Side-chain replacements in a nanobody modelled against a Cellulomonas response regulator

A phenylalanine in a loop between helices is the only aromatic residue at the site considered here, on a response regulator transcription factor from Cellulomonas. Around it lie small aliphatic and polar side chains, a methionine and a few charges. The binder is a 125-residue nanobody. All structures and effects described come from structure prediction, and binding has not been measured.

Target sequence, possibly a single domain: APRRAQRGGWGNLELTEREHQVLVRLRSTMTTTEIAAVLFVSTNTVKTHQRSIYRKLGVAGRRDAIRVAAERGLL

Starting nanobody: DVQLVESGGGSVQAGGSLRLSCAASGKTSSIILMGWFRQAPGKEREGVAAGFPSNGLPYYADSVKGRFTVSLDNAENTVYLQMNSLKPEDTALYYCAAVRRRGNPDYIDWDDAYWGQGTQVTVSS

The predicted pose of the binder on its target:
């Protein structure tokens, strides 16, 4: 499935490649620290990407981010 | 102060295998994460594999998943990288890295890692 935003016209802030890599791992049981380990960045960098993902998807947290991303074909 | 020494690099044909080792010495009791990075000429260094000594769970970059295996020997303060089904695009200088605990055990930063000198892996087609 495409990992980029698939909709035009409204709310079409596209996820960056790094944001998509974080998003994919939000489906797993990985903690933020484990995501940082596997993406080879800092824990704070992952948190920054998470905030950006939630803003771009219009959600407040991880569970809703996964649901909305799946609905939009980003996962 | 942590020192890391890589070994096990070399030349192999595509499809071959190599096993890299990284021995840590010095103040190793504070190491919370170890991993492998690689850098090909003219490219940015990229992460390859990582593991937490505390639970032994491994993590891999997508490009090596299923082909490479990271393992840790806590008694010897050594991390290994078993590289199978090698491809020419795996050719790179491979670095070991170790991240020390920085107060909060849930915080890591690879930019604060200790690094080894690197060991060359060359895969010919």
């Amino acid at each position: 499935a495409p990992r980029r935003a698939q909709r035009g016209g409204w709310g079409n802030l596209e996820l960056t490649e790094r944001e998509h890599q974080v998003l994919v791992r939000l489906r797993s049981t990985m903690t933020t620290t484990e995501i940082a380990a596997v993406l080879f960045v800092s824990t704070n960098t992952v948190k920054t990407h998470q905030r950006s993902i939630y803003r771009k998807l219009g959600v407040a947290g991880r569970r809703d981010a996964i649901r909305v991303a799946a609905e939009r074909g980003l996962l | 102060d942590v020192q890391l020494v890589e070994s096990g690099g070399g030349s192999v044909q595509a499809g071959g295998s190599l096993r890299l080792s990284c021995a840590a010495s010095g103040k190793t009791s504070s190491i919370i994460l170890m991993g492998w990075f690689r850098q090909a000429p003219g490219k940015e260094r990229e992460g390859v594999a990582a593991g937490f000594p505390s639970n032994g769970l491994p993590y891999y970059a997508d490009s090596v998943k299923g082909r490479f295996t990271v393992s840790l020997d806590n008694a010897e303060n050594t991390v290994y990288l078993q590289m199978n089904s090698l491809k020419p695009e795996d050719t790179a200088l491979y670095y070991c890295a170790a991240v020390r605990r920085r107060g909060n055990p849930d915080y890591i930063d690879w930019d604060d890692a200790y690094w080894g000198q690197g060991t060359q892996v060359t895969v010919s087609s």

Numbering is sequential along each chain and follows no antibody scheme. Target residues are labelled as such, and all others belong to the nanobody. Each variant is made from, and compared with, the best design so far, called the parent sequence.

The first variant is Ala50→Val/Tyr59→Leu/Asp106→Tyr/Tyr107→Asp. In CDR2, Ala50 touches target Phe40, while Tyr59 lies against target Met30, Glu34 and Val38 and hydrogen-bonds to the glutamate. In CDR3, Asp106 makes a backbone hydrogen bond to target Thr33, and Tyr107 rests on target Thr43 and Asn44. The prediction flags this set as probably far looser than the parent sequence. No reliable pose emerges. Leucine lacks the ring and hydroxyl of Tyr59, but any of the replacements could be responsible.

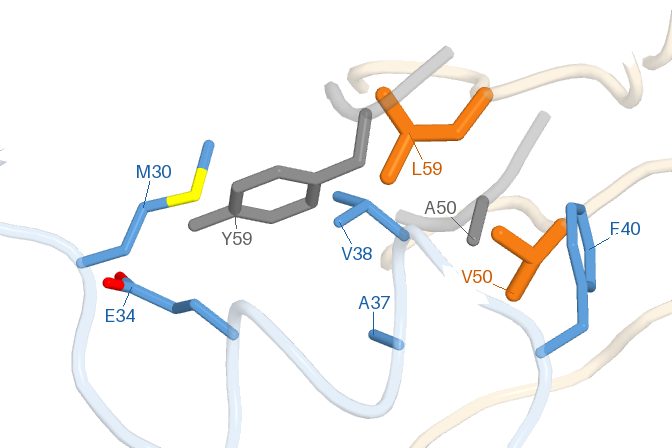
Tyr59→Leu/Ala50→Val near target Met30, Glu34, Val38 and Phe40, with old side chains gray, new ones orange and target residues blue. Dashes in these pictures mark polar contacts in a single prediction; only those that persist from model to model count as bonds in the text.

Phe52→His/Tyr59→Leu/Tyr107→Leu/Ile108→His alters both tyrosines and two further hydrophobic contacts. Phe52 in CDR2 covers target Thr33, Glu34 and Ala37. Ile108 in CDR3 packs against target Thr33, Ala36 and Ala37, and its backbone hydrogen-bonds to target Thr43. Much weaker binding is computed. The placement is uncertain, and polar histidines may suit this methyl-rich surface poorly.

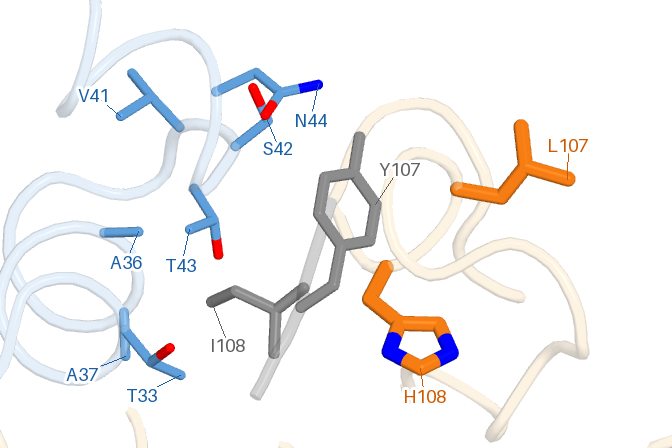
Ile108→His/Tyr107→Leu overlaid on the parent pose, near target Ala36, Ala37, Thr43 and Asn44.

Phe52→Met/Tyr59→Arg/Asp106→His/Asp109→Asn changes both CDR2 rings, the Thr33-bonded Asp106, and Asp109, which touches target Ser42 from CDR3. In the model, it seems to diminish affinity sharply. No dependable complex forms, so there is no sign that arginine pairs with target Glu34.

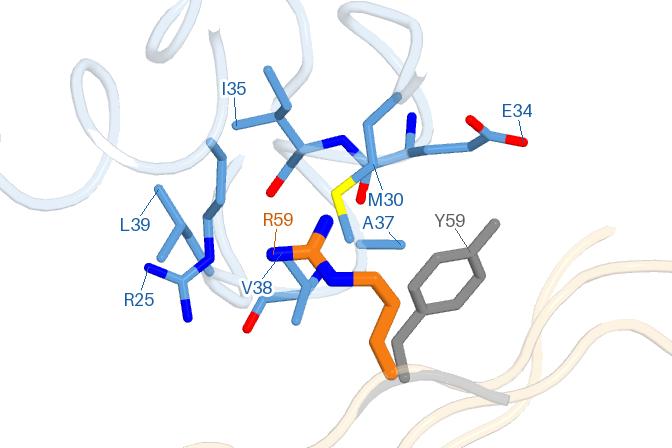
Tyr59→Arg overlaid on the parent pose, near target Met30, Glu34 and Val38.

Leu33→Phe/Phe52→Ile/Tyr59→Arg/Tyr107→Ser enlarges Leu33, a CDR1 contact with target Ala37, and removes three aromatic rings from the interface. It is flagged as probably binding far more loosely. The model cannot place it with confidence, perhaps because so much flat packing surface is lost.

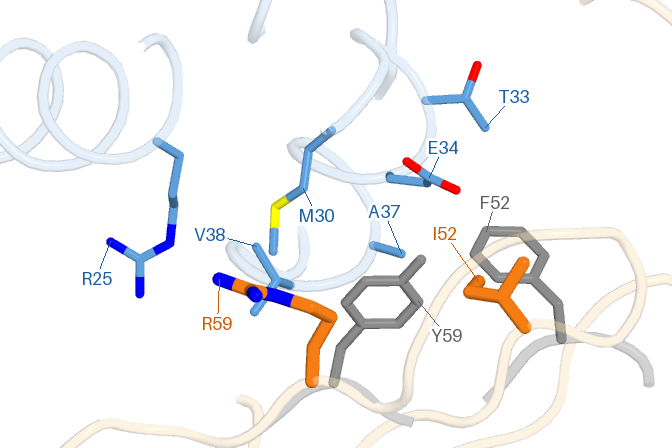
Tyr59→Arg/Phe52→Ile overlaid on the parent pose, near target Met30, Thr33, Glu34 and Ala37.

Tyr59→His/Asp106→Ala/Tyr107→Phe/Asp109→Asn keeps rings at both tyrosine positions and removes the acids beside target Thr33 and Ser42. Computed binding is weaker, though the drop is smaller than in the preceding variants. The pose remains unresolved, leaving the cause open.

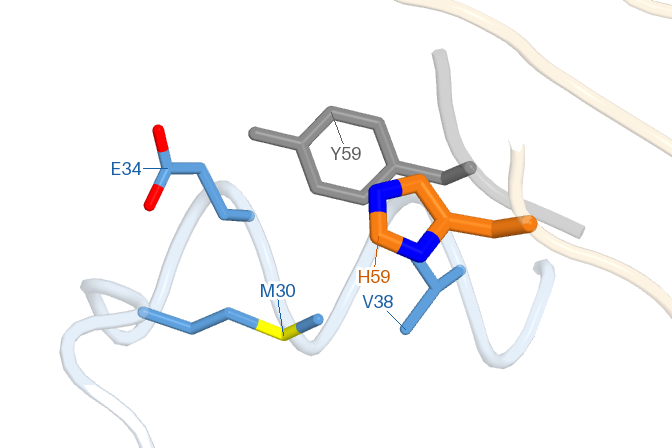
Tyr59→His beside target Met30, Glu34 and Val38.

Leu57→Lys changes a CDR2 residue that has no persistent contact with the target. It seems to enhance predicted affinity. Lys57 forms a salt bridge with target Glu34, probably because its long, positively charged side chain reaches a carboxylate that leucine cannot engage. This variant becomes the parent sequence.

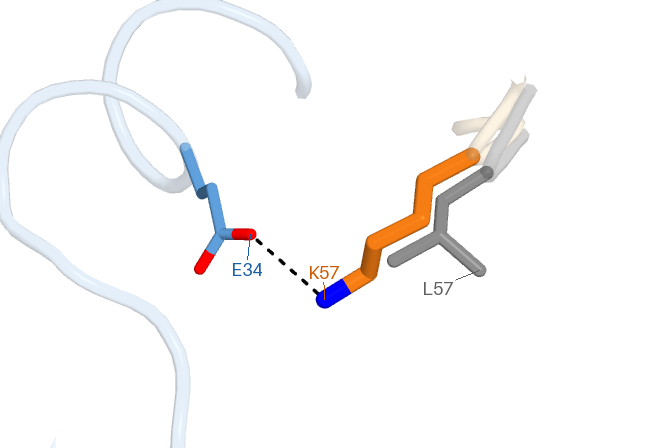
Leu57→Lys beside target Glu34.

Tyr59→Lys/Asp106→Ile/Tyr107→Gln/Ile108→Val replaces the tyrosine over target Glu34 and the CDR3 stretch along target Thr33 and Thr43, both of which now hydrogen-bond to the Asp106 backbone. The model flags it as probably much looser. No trustworthy pose results. Lost packing at 59 and 108 is a plausible but unisolated cause.

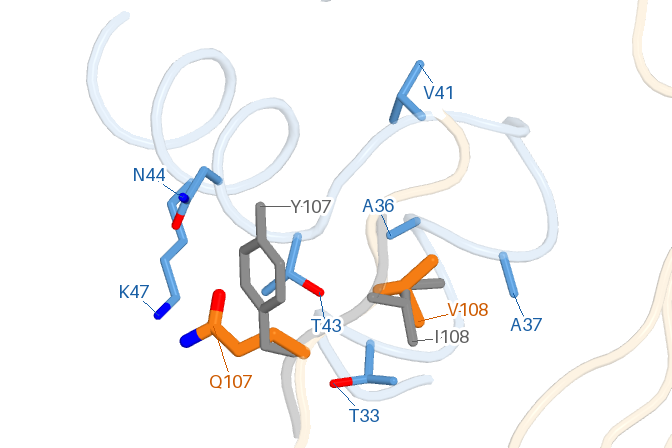
Ile108→Val/Tyr107→Gln near target Thr33, Ala36, Ala37 and Thr43.

Ile32→Lys/Asp106→Tyr/Tyr107→Asp/Asp111→Asn swaps the side chains beside target Thr33 and Thr43 and changes two residues without steady contacts, in CDR1 and CDR3. Tighter binding is computed. Tyr106 keeps the backbone bond to target Thr33, Asp107 hydrogen-bonds to target Thr43, and Trp110 gains a bond to the target Ala36 backbone. Ala50 regains its contact with target Phe40, while Lys32 and Asn111 make no lasting contact. The credit cannot be divided, and all four are carried forward. The same swap appears in the first variant, which suggests that the loss there involves position 50 or 59.

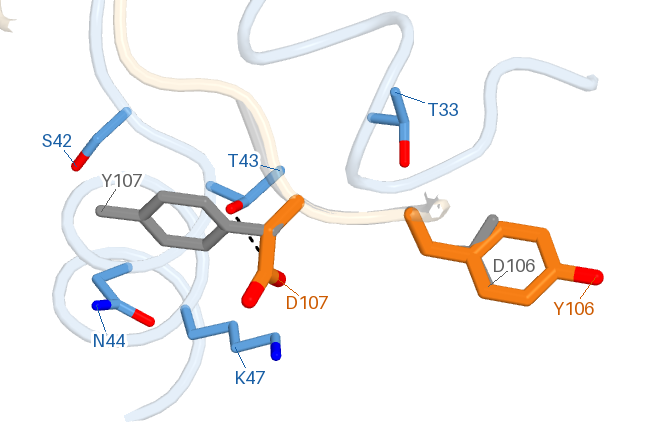
Tyr107→Asp/Asp106→Tyr near target Thr33, Thr43 and Asn44.

Ala50→Val/Tyr59→Arg/Tyr106→Asp/Ile108→Leu alters residues touching target Phe40, Glu34, Thr33 and Ala36, respectively. It seems to reduce modelled affinity greatly. Val50 meets target Ala37 instead of Phe40, Arg59 keeps target Met30 and Val38 but misses Glu34, and Leu108 loses target Ala36 and one bond to Thr43. The salt bridges from Lys57 to target Glu34 and framework Asp62 to target Arg25 also disappear. Altered side-chain shapes may unseat the whole interface.

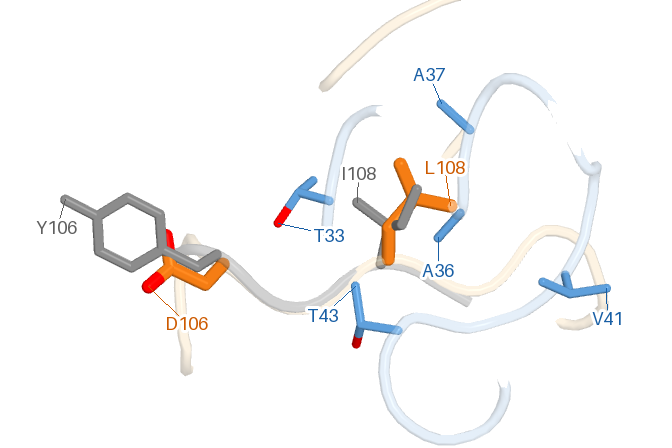
Ile108→Leu/Tyr106→Asp near target Thr33, Ala36, Ala37 and Thr43.

Asp107→Tyr reverts the residue hydrogen-bonded to target Thr43. The prediction flags it as probably indistinguishable from the parent sequence, which is retained. Tyr107 again packs against target Thr43 and Asn44, and the Tyr106 backbone gains a bond to that threonine. Packing and hydrogen bonding appear interchangeable here, so Asp107 alone is unlikely to explain the earlier gain.

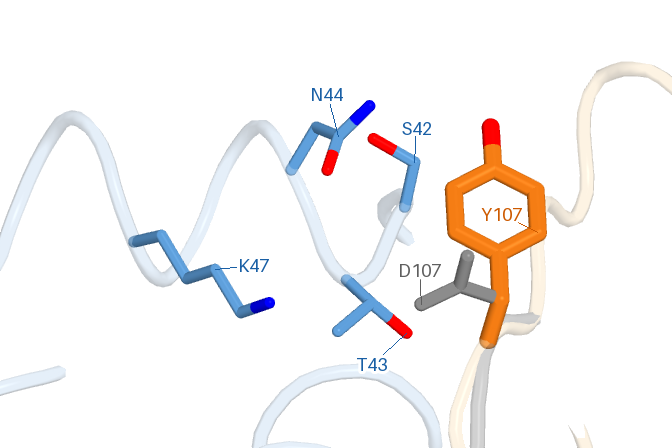
Asp107→Tyr near target Ser42, Thr43, Asn44 and Lys47.

Tyr59→Leu/Tyr106→Gly/Ile108→Ala/Asp109→Val shrinks residues touching target Glu34, Thr33 and Ala37 and puts a nonpolar group beside target Ser42. The computed result is far weaker binding. The nanobody finds no convincing position, possibly because the smaller side chains leave the target helix poorly covered.

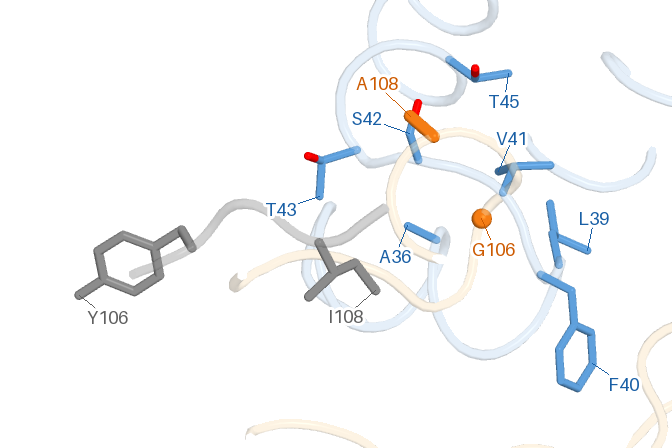
Ile108→Ala/Tyr106→Gly overlaid on the parent pose, near target Ala36, Val41 and Thr43.

Leu33→Tyr/Phe52→Lys/Tyr59→Arg/Trp110→Phe changes three residues facing the helix around target Ala37, along with Trp110, which packs against target Phe40 and Val41 and bonds to the target Ala36 backbone. Predicted affinity seems to fall steeply. No secure pose is obtained. Phenylalanine lacks the indole hydrogen-bond donor, and two new charges face largely nonpolar surface, either of which could contribute.

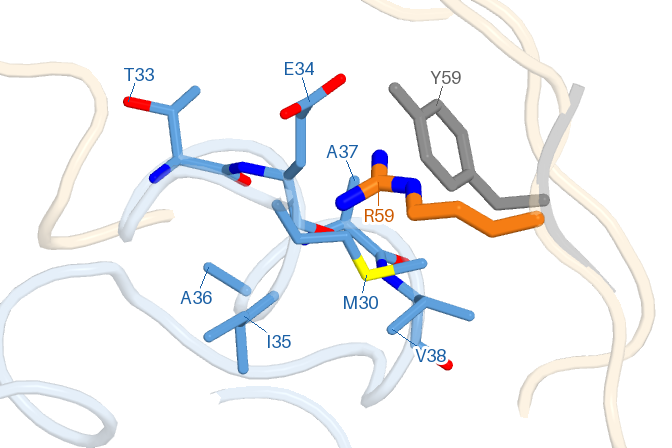
Tyr59→Arg overlaid on the parent pose, near target Met30, Glu34 and Val38.

Leu33→Ile/Phe52→Leu/Tyr106→Arg/Ile108→Glu replaces three residues clustered on target Ala37 and the one bonded to target Thr33. It is flagged as probably far looser in binding. The nanobody shifts, bringing Ile33 onto target Glu34 and Val38 and Leu52 onto target Met30. Arg106 and Glu108 make no steady contact, and Lys57 and Tyr59 both release target Glu34. A carboxylate is probably ill suited to the nonpolar patch under position 108.

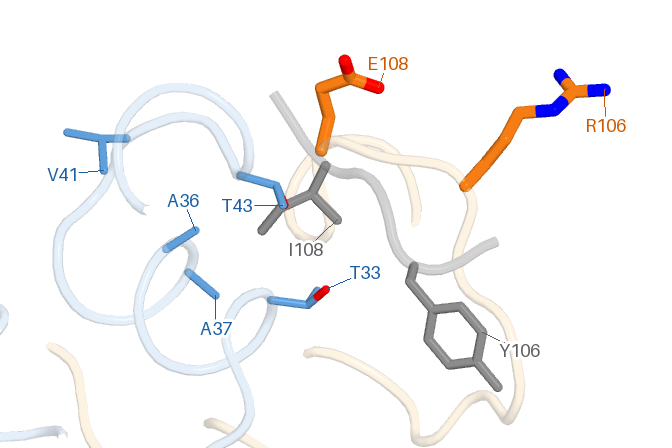
Ile108→Glu/Tyr106→Arg near target Thr33, Ala36, Ala37 and Thr43.

Leu33→Arg/Tyr106→Phe/Asp107→Glu/Ile108→Gln makes two contacts with target Ala37 polar and conservatively changes the residues bonded to target Thr33 and Thr43. Binding is computed to be much weaker. The complex is poorly defined, consistent with a cost of burying polar groups against alanine.

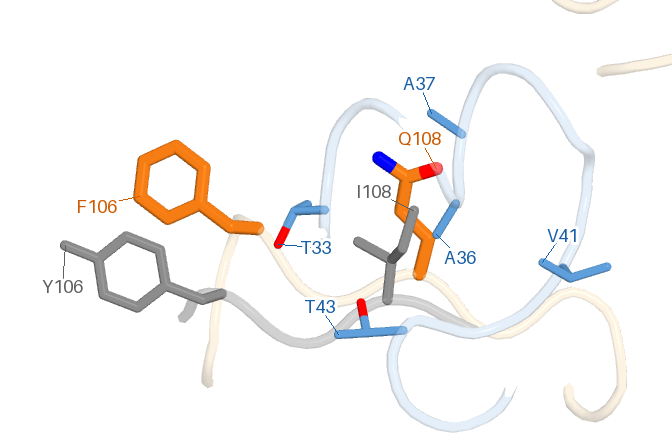
Ile108→Gln/Tyr106→Phe near target Thr33, Ala36, Ala37 and Thr43.

Arg101→Lys/Tyr106→Asp/Asp107→Met/Ala113→Pro changes the same pair at target Thr33 and Thr43, plus two CDR3 residues without steady contacts. In the model, it seems to enhance affinity. The Asp106 backbone bonds to both threonines and Met107 packs against target Thr43, while Trp110 loses its bond to target Ala36. Lys101 and Pro113 make no regular contact. Proline might stiffen the loop, but the contacts do not clearly explain the gain. This becomes the parent sequence.

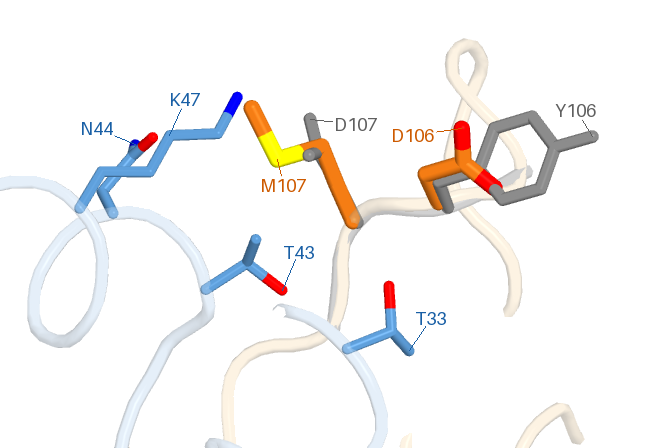
Tyr106→Asp/Asp107→Met near target Thr33, Thr43, Asn44 and Lys47.

Lys57→Asn replaces the salt-bridge partner of target Glu34. The model flags it as probably much looser than the parent sequence. The short, neutral Asn57 makes no stable contact. Tyr59 loses its bond to target Glu34, Leu33 leaves target Ala37, and Phe52 leaves target Thr33. Together with the leucine comparison, this suggests that the charge pair helps seat the neighbouring residues.

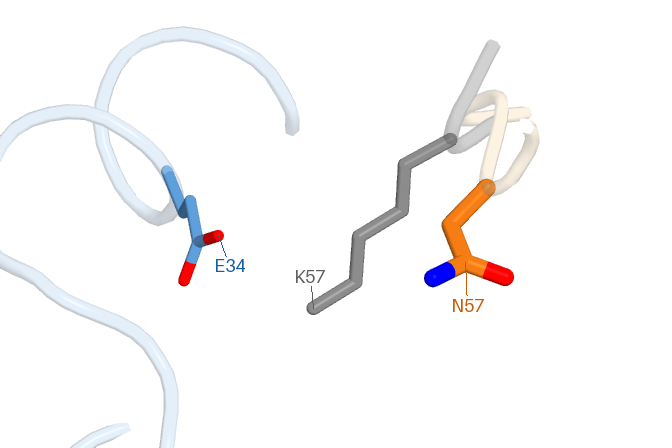
Lys57→Asn beside target Glu34.

Phe52→Ile replaces the ring lying on target Thr33 and Ala37. Far weaker binding is computed. Ile52 has no lasting contact, Leu33 loses target Ala37, and Tyr59 loses target Met30 and its bond to Glu34. The shorter, branched side chain probably cannot span the helix surface as the ring does.

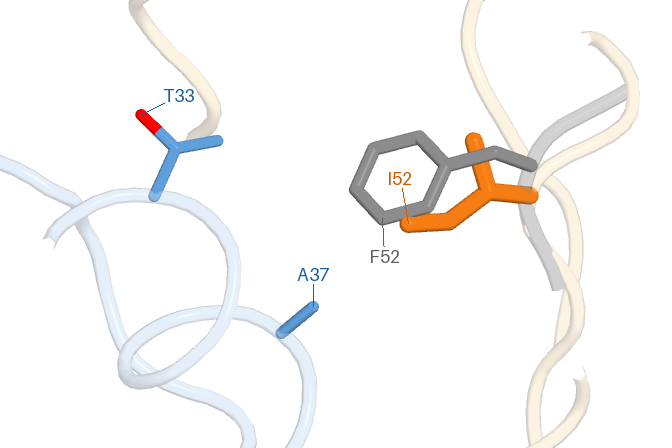
Phe52→Ile beside target Thr33 and Ala37.

Asp109→Gly removes the side chain that touches target Ser42. It seems to diminish predicted affinity, though less severely. Gly109 only grazes target Ala36, Val41 and Thr43. Asn111 takes over the serine contact and Trp110 gains contacts, but Ile108 leaves target Ala36 and Ala37, and Asp106 loses its bond to target Thr43. Added flexibility may let the loop slip.

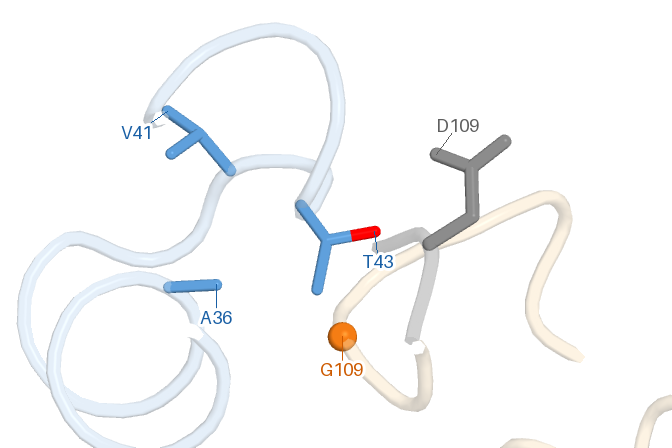
Asp109→Gly near target Ala36, Val41 and Thr43, with the parent overlaid on the new pose.

The best design is therefore the variant that introduces Met107, differing from the start by Ile32→Lys/Leu57→Lys/Arg101→Lys/Tyr107→Met/Asp111→Asn/Ala113→Pro. It is predicted to bind far better than the starting nanobody, with a confidently modelled interface.

Final nanobody: DVQLVESGGGSVQAGGSLRLSCAASGKTSSIKLMGWFRQAPGKEREGVAAGFPSNGKPYYADSVKGRFTVSLDNAENTVYLQMNSLKPEDTALYYCAAVRKRGNPDMIDWNDPYWGQGTQVTVSS

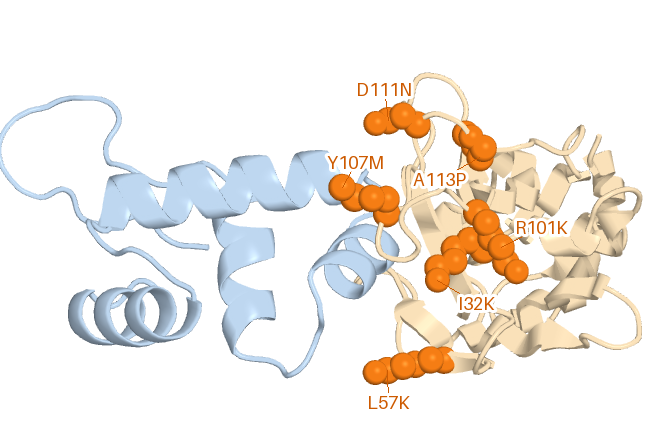
The final complex, with the target pale blue, the nanobody pale orange and side chains that differ from the start as orange spheres.

The predictions favor close nonpolar packing on the target helix from Thr33 to Val38, bordered by charge pairs. Single replacements support a long cationic side chain at 57 for target Glu34, phenylalanine over isoleucine at 52, and aspartate over glycine at 109. Tyr59 and Ile108 also appear important, since every variant altering either fares worse, although neither is changed alone. Leu33 helps cover target Ala37, framework Phe37 joins Ala50 and Trp110 around target Phe40, and Asp62 pairs with target Arg25. Position 106 binds through its backbone and accepts aspartate or tyrosine, while 107 accepts tyrosine, aspartate or methionine. The models argue against losing the CDR2 rings, placing polar or charged groups over target Ala36 and Ala37, or giving up the salt bridge to target Glu34.